# Fitting a nanobody to an *Actinospica* anti-sigma factor antagonist

The binding site on this *Actinospica* anti-sigma factor antagonist poses a problem of mixed chemistry. Its helices expose hydrophobic side chains, but serines, an aspartate and arginines lie close by. A binder must cover the nonpolar surface without leaving those polar groups buried and unpaired. All structures and binding effects described here are predicted by computation, and none has been measured.

Target sequence: MTPLEVQVDRDRPQAAVVTVRGEIDLTSAPRLREALIPAVEQGTTVLELSGVDFCDSSGLRVLVEAGHTARDGATSLRLAAVSPAVMQVLELVSAVEFFAMFPDVETALKD

Starting nanobody: QVQLQESGGGLVQPGGSLRLSCTASESILKNIILGWYRQISGKERELVARILGGSSITDYSDSVKGRFTITRDNTKNTVYLQMNSLKRGDTAVYYCNAEKLRDLEFDDIWGQGTQVTVSS

Numbering runs sequentially along each chain and follows no antibody scheme. Substitutions are always in the nanobody, and the residues it contacts belong to the target. Each design is compared with the parent sequence, the best so far, which changes only where stated.

## Hydrophobic contacts of CDR2 and CDR3

The first design makes L52→I in CDR2, where leucine lies against target S57, V89 and L92. It is predicted to bind better and becomes the parent sequence. Isoleucine keeps these partners, and binder N31 gains a hydrogen bond to target S94. Branching nearer the backbone may suit this patch.

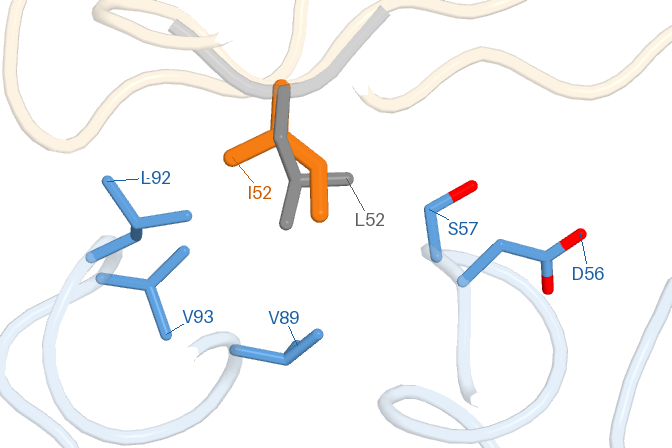
L52→I near target S57, V89 and L92, with the old side chain gray, the new one orange and target residues blue. In every panel, a dashed line is a polar contact in that particular model; the text follows the consensus of the predictions, so the two can differ.

In CDR3, F106→Q replaces a ring resting on target L60, R61 and V64. The change is computed to be strongly unfavorable, and no reliable complex emerges. A polar amide is probably a poor cover for this largely nonpolar stretch of helix.

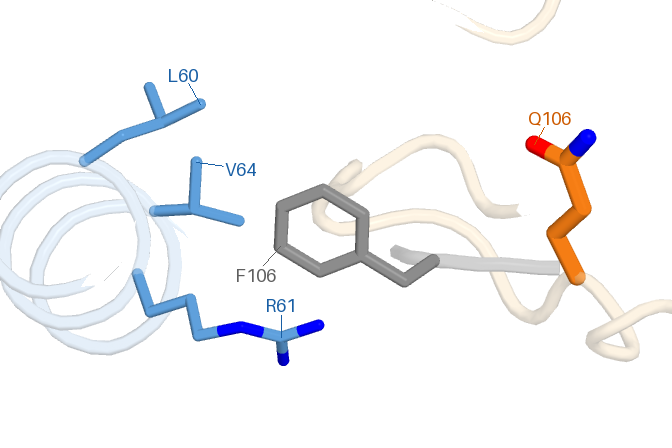
F106→Q beside target L60, R61 and V64.

The next design combines I32→V, I52→L and L104→F. I32 has no steady contact, I52 covers the V89–L92 patch, and L104 nestles among target V64, G67, H68, R71, F98 and F99. The combination is inferior by the score. Leucine at 52 retains only V89 and F104 no longer touches R71, but the cost cannot be assigned to one substitution.

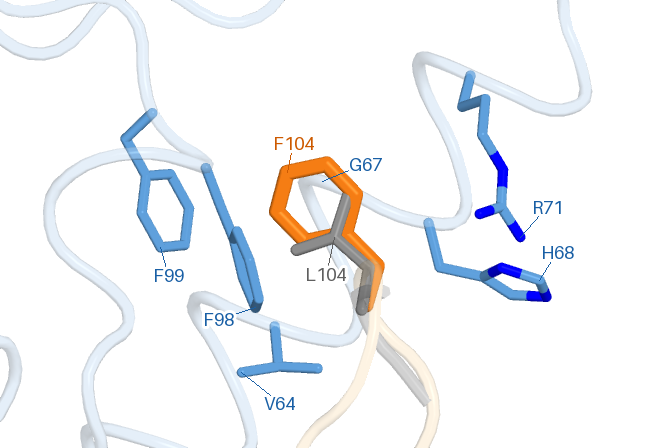
L104→F among target V64, H68, R71 and F98.

I52→P puts proline into the contact with target S57, V89 and L92. By the model, this design is far less likely to bind. Proline only grazes V93, and although binder I57 now reaches V89 and L92, N31 loses its hydrogen bond. The ring is probably too short and constraining to do isoleucine's work.

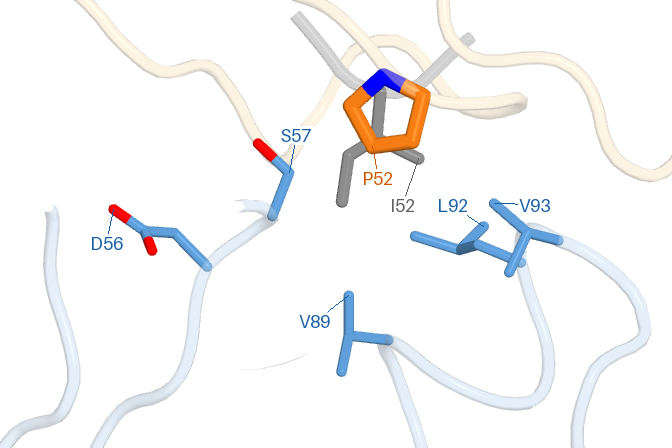
I52→P near target V89, L92 and V93.

## The target's serine pair and the pocket beside F98

R50→D, D103→E and F106→V come together. R50 hydrogen-bonds to target S57 and S58 despite the like charge of nearby R61, D103 holds target R71 by a salt bridge and a backbone hydrogen bond, and F106 covers L60, R61 and V64. Predicted binding is much worse. D50 pairs with R61 but loses S58, E103 lacks the salt bridge, and V106 only brushes V64. One new charge pair apparently cannot offset these losses.

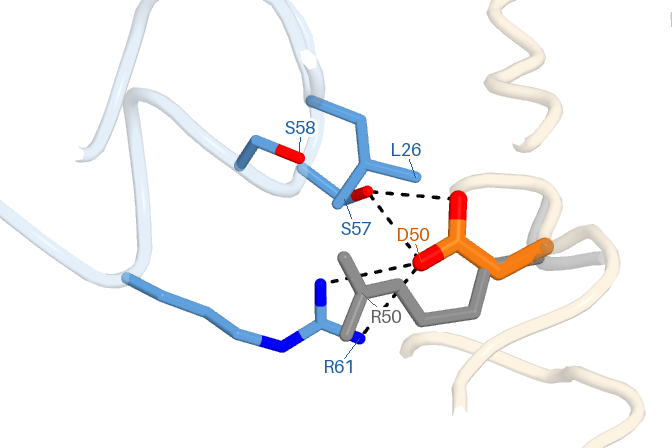
R50→D near target S57, S58 and R61.

R50→L, S55→G and L104→F alter residues that touch the target's serine pair, L92 and the F98 pocket, respectively. The set is computed to be highly unfavorable, with no dependable binding geometry. Leucine's side chain cannot hydrogen-bond to the serines, which is one possible cause.

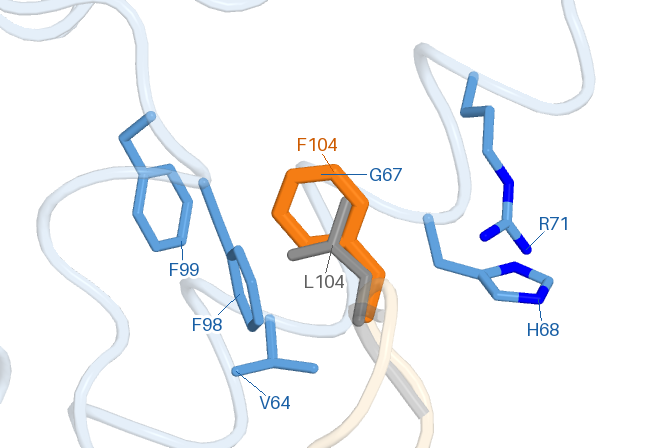
L104→F beside target V64, H68 and F98.

Another design joins N31→V, at the hydrogen bond to target S94, with R50→I at the serines and L104→I in the pocket. It is far inferior by the score. The model cannot place it confidently, so the missing polar groups and the altered branching at 104 all remain suspects.

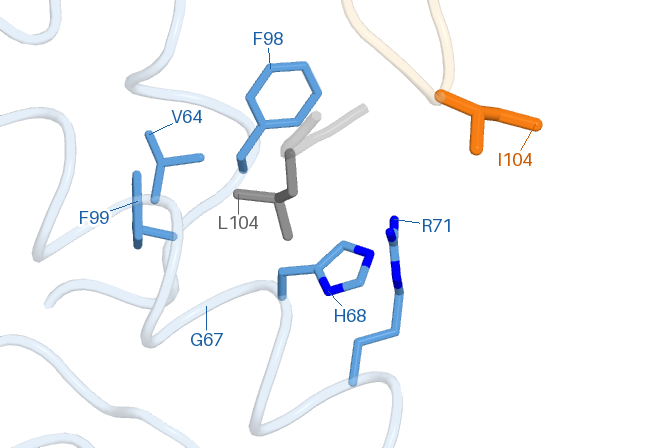
L104→I beside target V64, G67 and F98.

N31→L, I52→V and D103→S change the partners of target S94, the V89–L92 patch and R71. This design is predicted to bind much worse, and its position is uncertain. Removing a hydrogen-bonding group, some nonpolar bulk and a charge at once may weaken too many contacts.

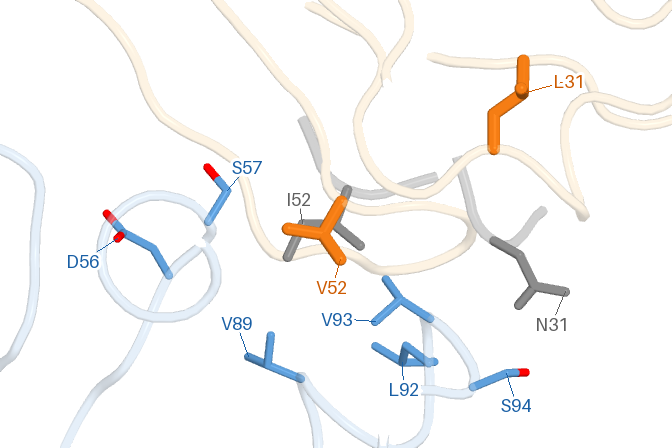
I52→V and N31→L near target V89, L92 and S94.

L104→F now appears alone, in the pocket running from target V64 to R71, F98 and F99. The change is computed to be about neutral and is not kept. Phenylalanine retains every partner except R71, which forms a salt bridge with binder E105, while binder L101 loses target A95. The pocket seems to accept either hydrophobe, suggesting that the earlier designs containing F104 suffer from their other substitutions.

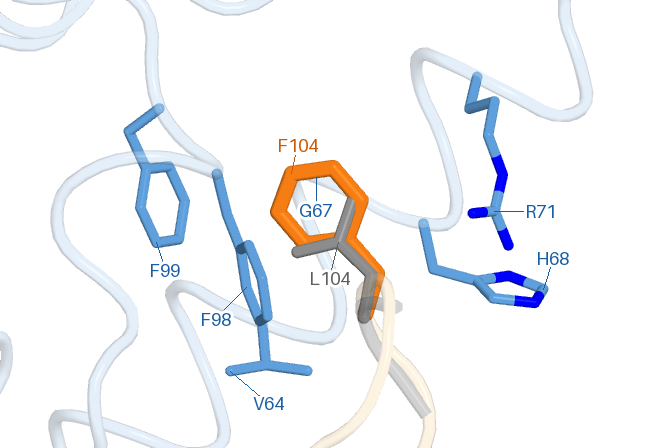
L104→F among target G67, H68, F98 and F99.

## Around target S57 and A95

I52→Y brings an aromatic ring to the contact with target S57, V89 and L92. Binding becomes far less likely, by the model. Tyrosine hydrogen-bonds to the S57 backbone but misses V89, and binder L47 loses target L26. The larger ring probably displaces the surrounding interface.

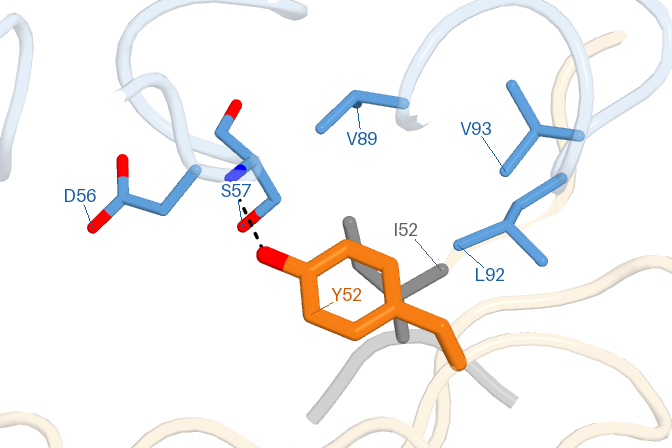
I52→Y near target S57, V89 and L92.

R50→Y changes only the arginine that bonds to target S57 and S58. It is computed to be strongly unfavorable and yields no trustworthy complex. A rigid ring with one hydroxyl presumably cannot replace arginine's flexible reach and multiple donors, even though it removes the like charge near R61.

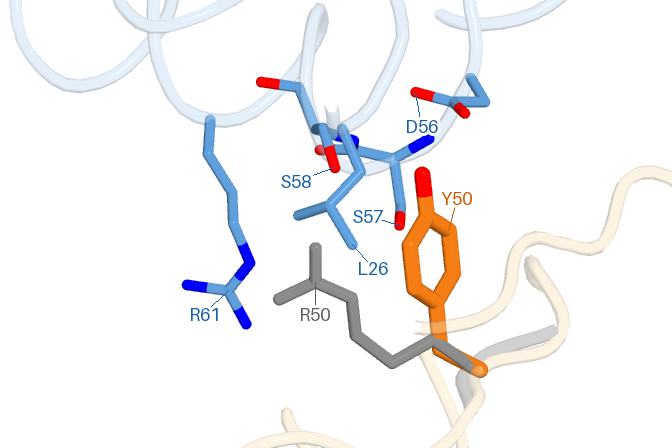
R50→Y beside target S57, S58 and R61.

R50→Q at the serines is combined with S55→N at target L92 and L101→Y, where leucine touches target V64, A95 and F98. The design is predicted to bind far worse. Q50 bonds only to S57, N55 has no steady partner, and Y101 exchanges F98 for V93. Any of these shifts could contribute.

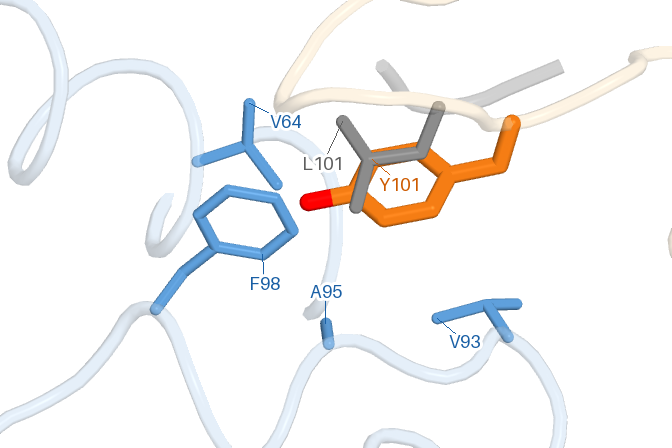
L101→Y near target V64, V93, A95 and F98.

R50→Y returns with T58→I and D103→T, changing the partner of the serines, a marginal contact with target D56 and the salt bridge to R71. The result is greatly inferior by the score, with no settled placement. Y50 could be explanation enough, so little is learned about the other two.

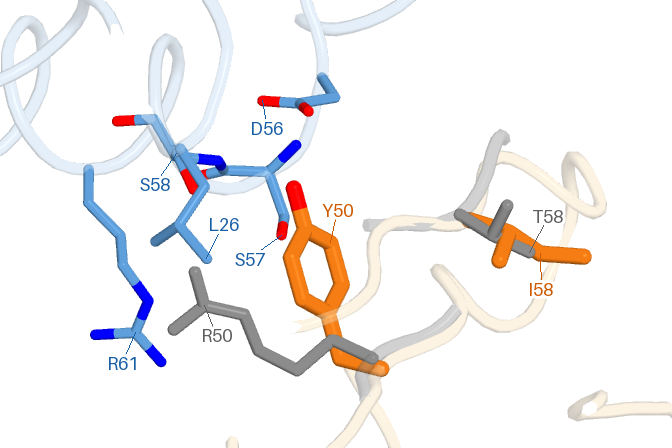
R50→Y and T58→I near target D56, S57 and S58.

L101→E introduces a charge where leucine meets target V64, A95 and F98. The model makes this design much less likely to bind. Glutamate still touches V64 and F98 but gains no polar partner, so it probably sheds water without compensation.

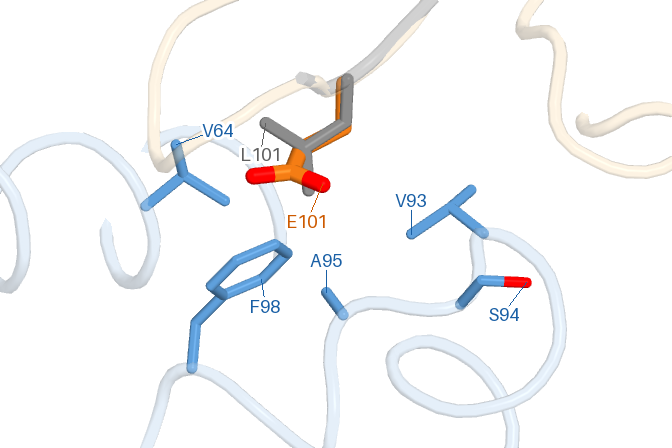
L101→E among target V64, A95 and F98.

L101→N tests a neutral amide against the same nonpolar residues. It is computed to be unfavorable. Asparagine gives up leucine's packing for a hydrogen bond to the backbone of target V93, and binder D103 releases R71. Having a partner and no charge may explain why it costs less than glutamate.

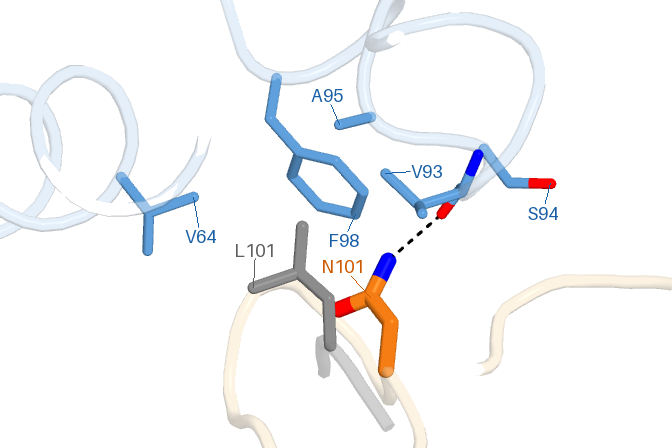
L101→N near target V64, V93 and F98.

## The edges at target L92 and D56

K30→S, N31→F and G53→I affect a lysine without steady contacts, the partner of target S94 and a glycine grazing L92. Predicted binding is far worse, and the complex is poorly defined. Added bulk at 31 or 53 might disturb the loops, though this remains conjecture.

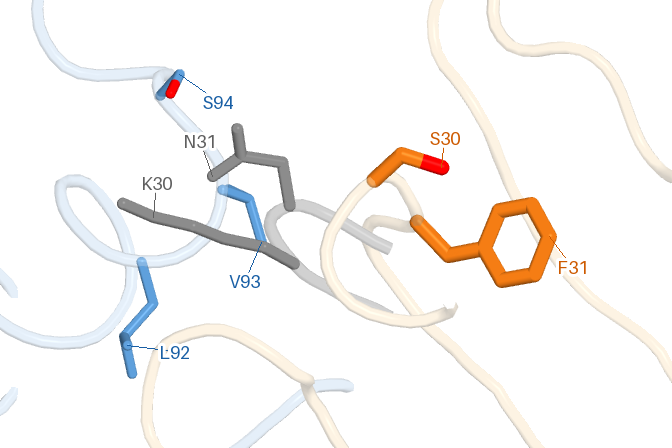
N31→F and K30→S near target L92, V93 and S94.

N31→V and G53→Q, again at the contacts with target S94 and L92, accompany D59→E. D59 lies against target D56 and hydrogen-bonds to S57 and S58, including the S58 backbone. The design is superior by the score, and all three substitutions enter the parent sequence. V31 has no steady contact, Q53 still only skims L92, and E59 keeps aspartate's partners. Binder I32 gains target V93 while L101 loses A95, but these contacts do not identify the source of the gain.

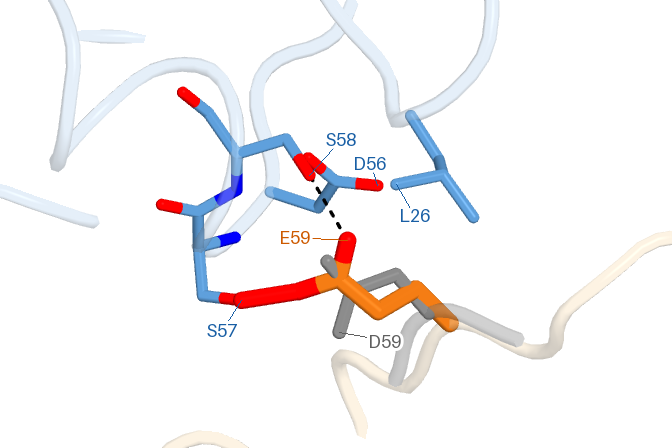
D59→E beside target D56, S57 and S58.

From this parent sequence come E59→D at the serines, D103→E at a backbone hydrogen bond to target R71, and F106→L over L60, R61 and V64. The design is predicted to bind worse. E103 adds a salt bridge to R71, but D59 misses the S58 backbone and L106 touches only R61. Those losses plausibly outweigh the added pair.

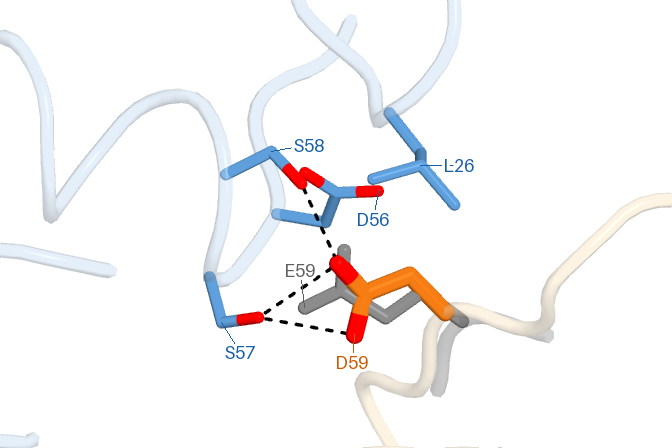
E59→D near target L26, D56 and S58.

E59→D alone shortens the side chain that meets target D56, S57 and S58. The reversal is computed to be unfavorable, so E59 stays. The contacts are unchanged and offer no explanation, although the longer glutamate may reach the serines with less strain. This supports a contribution from E59 and leaves those of V31 and Q53 unresolved.

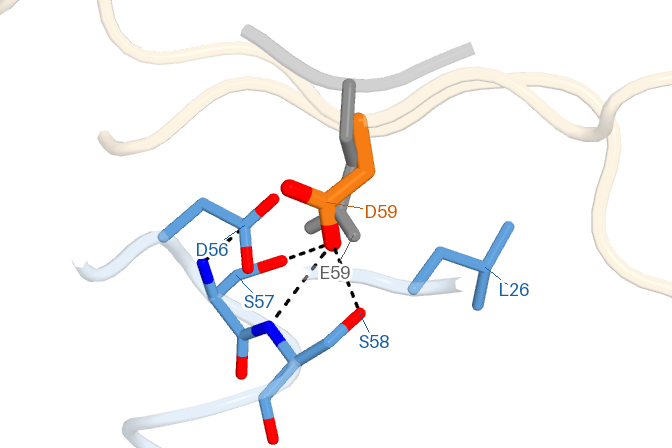
E59→D beside target D56, S57 and S58.

## What the target asks of a binder

The best design carries N31→V, L52→I, G53→Q and D59→E. It is predicted to bind far better than the starting nanobody, with a confidently modelled interface.

Final nanobody: QVQLQESGGGLVQPGGSLRLSCTASESILKVIILGWYRQISGKERELVARIIQGSSITEYSDSVKGRFTITRDNTKNTVYLQMNSLKRGDTAVYYCNAEKLRDLEFDDIWGQGTQVTVSS

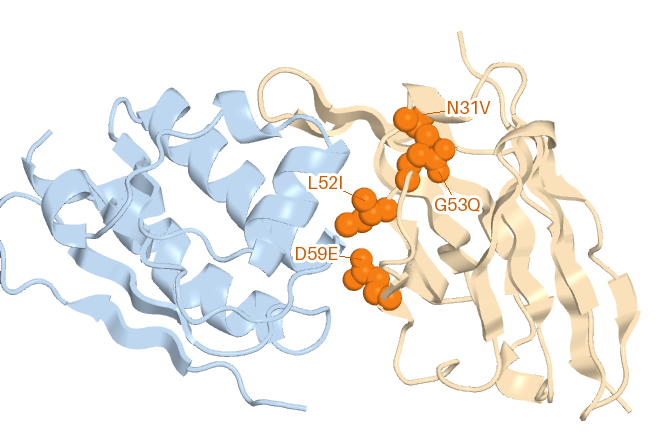
The final complex, with the target pale blue, the binder pale orange and side chains that differ from the start as orange spheres.

The predictions favor a polar center with hydrophobic contacts around it. Target S57 and S58 are best served by arginine at binder position 50 and glutamate at 59, despite the like charges nearby. Every design replacing R50 fares far worse, though only tyrosine is tested alone. Binder E99 pairs with target R61 and D103 bonds to R71 throughout the parent sequences, but neither is varied in isolation.

Among the hydrophobic positions, the model favors isoleucine at 52 against target V89 and L92, leucine at 101 against V64 and F98, and phenylalanine at 106 over L60, R61 and V64. Position 104 accepts leucine or phenylalanine. The changes to avoid are proline or tyrosine at 52, polar side chains at 101 and 106, and combinations that gain a salt bridge while giving up established packing and hydrogen bonds.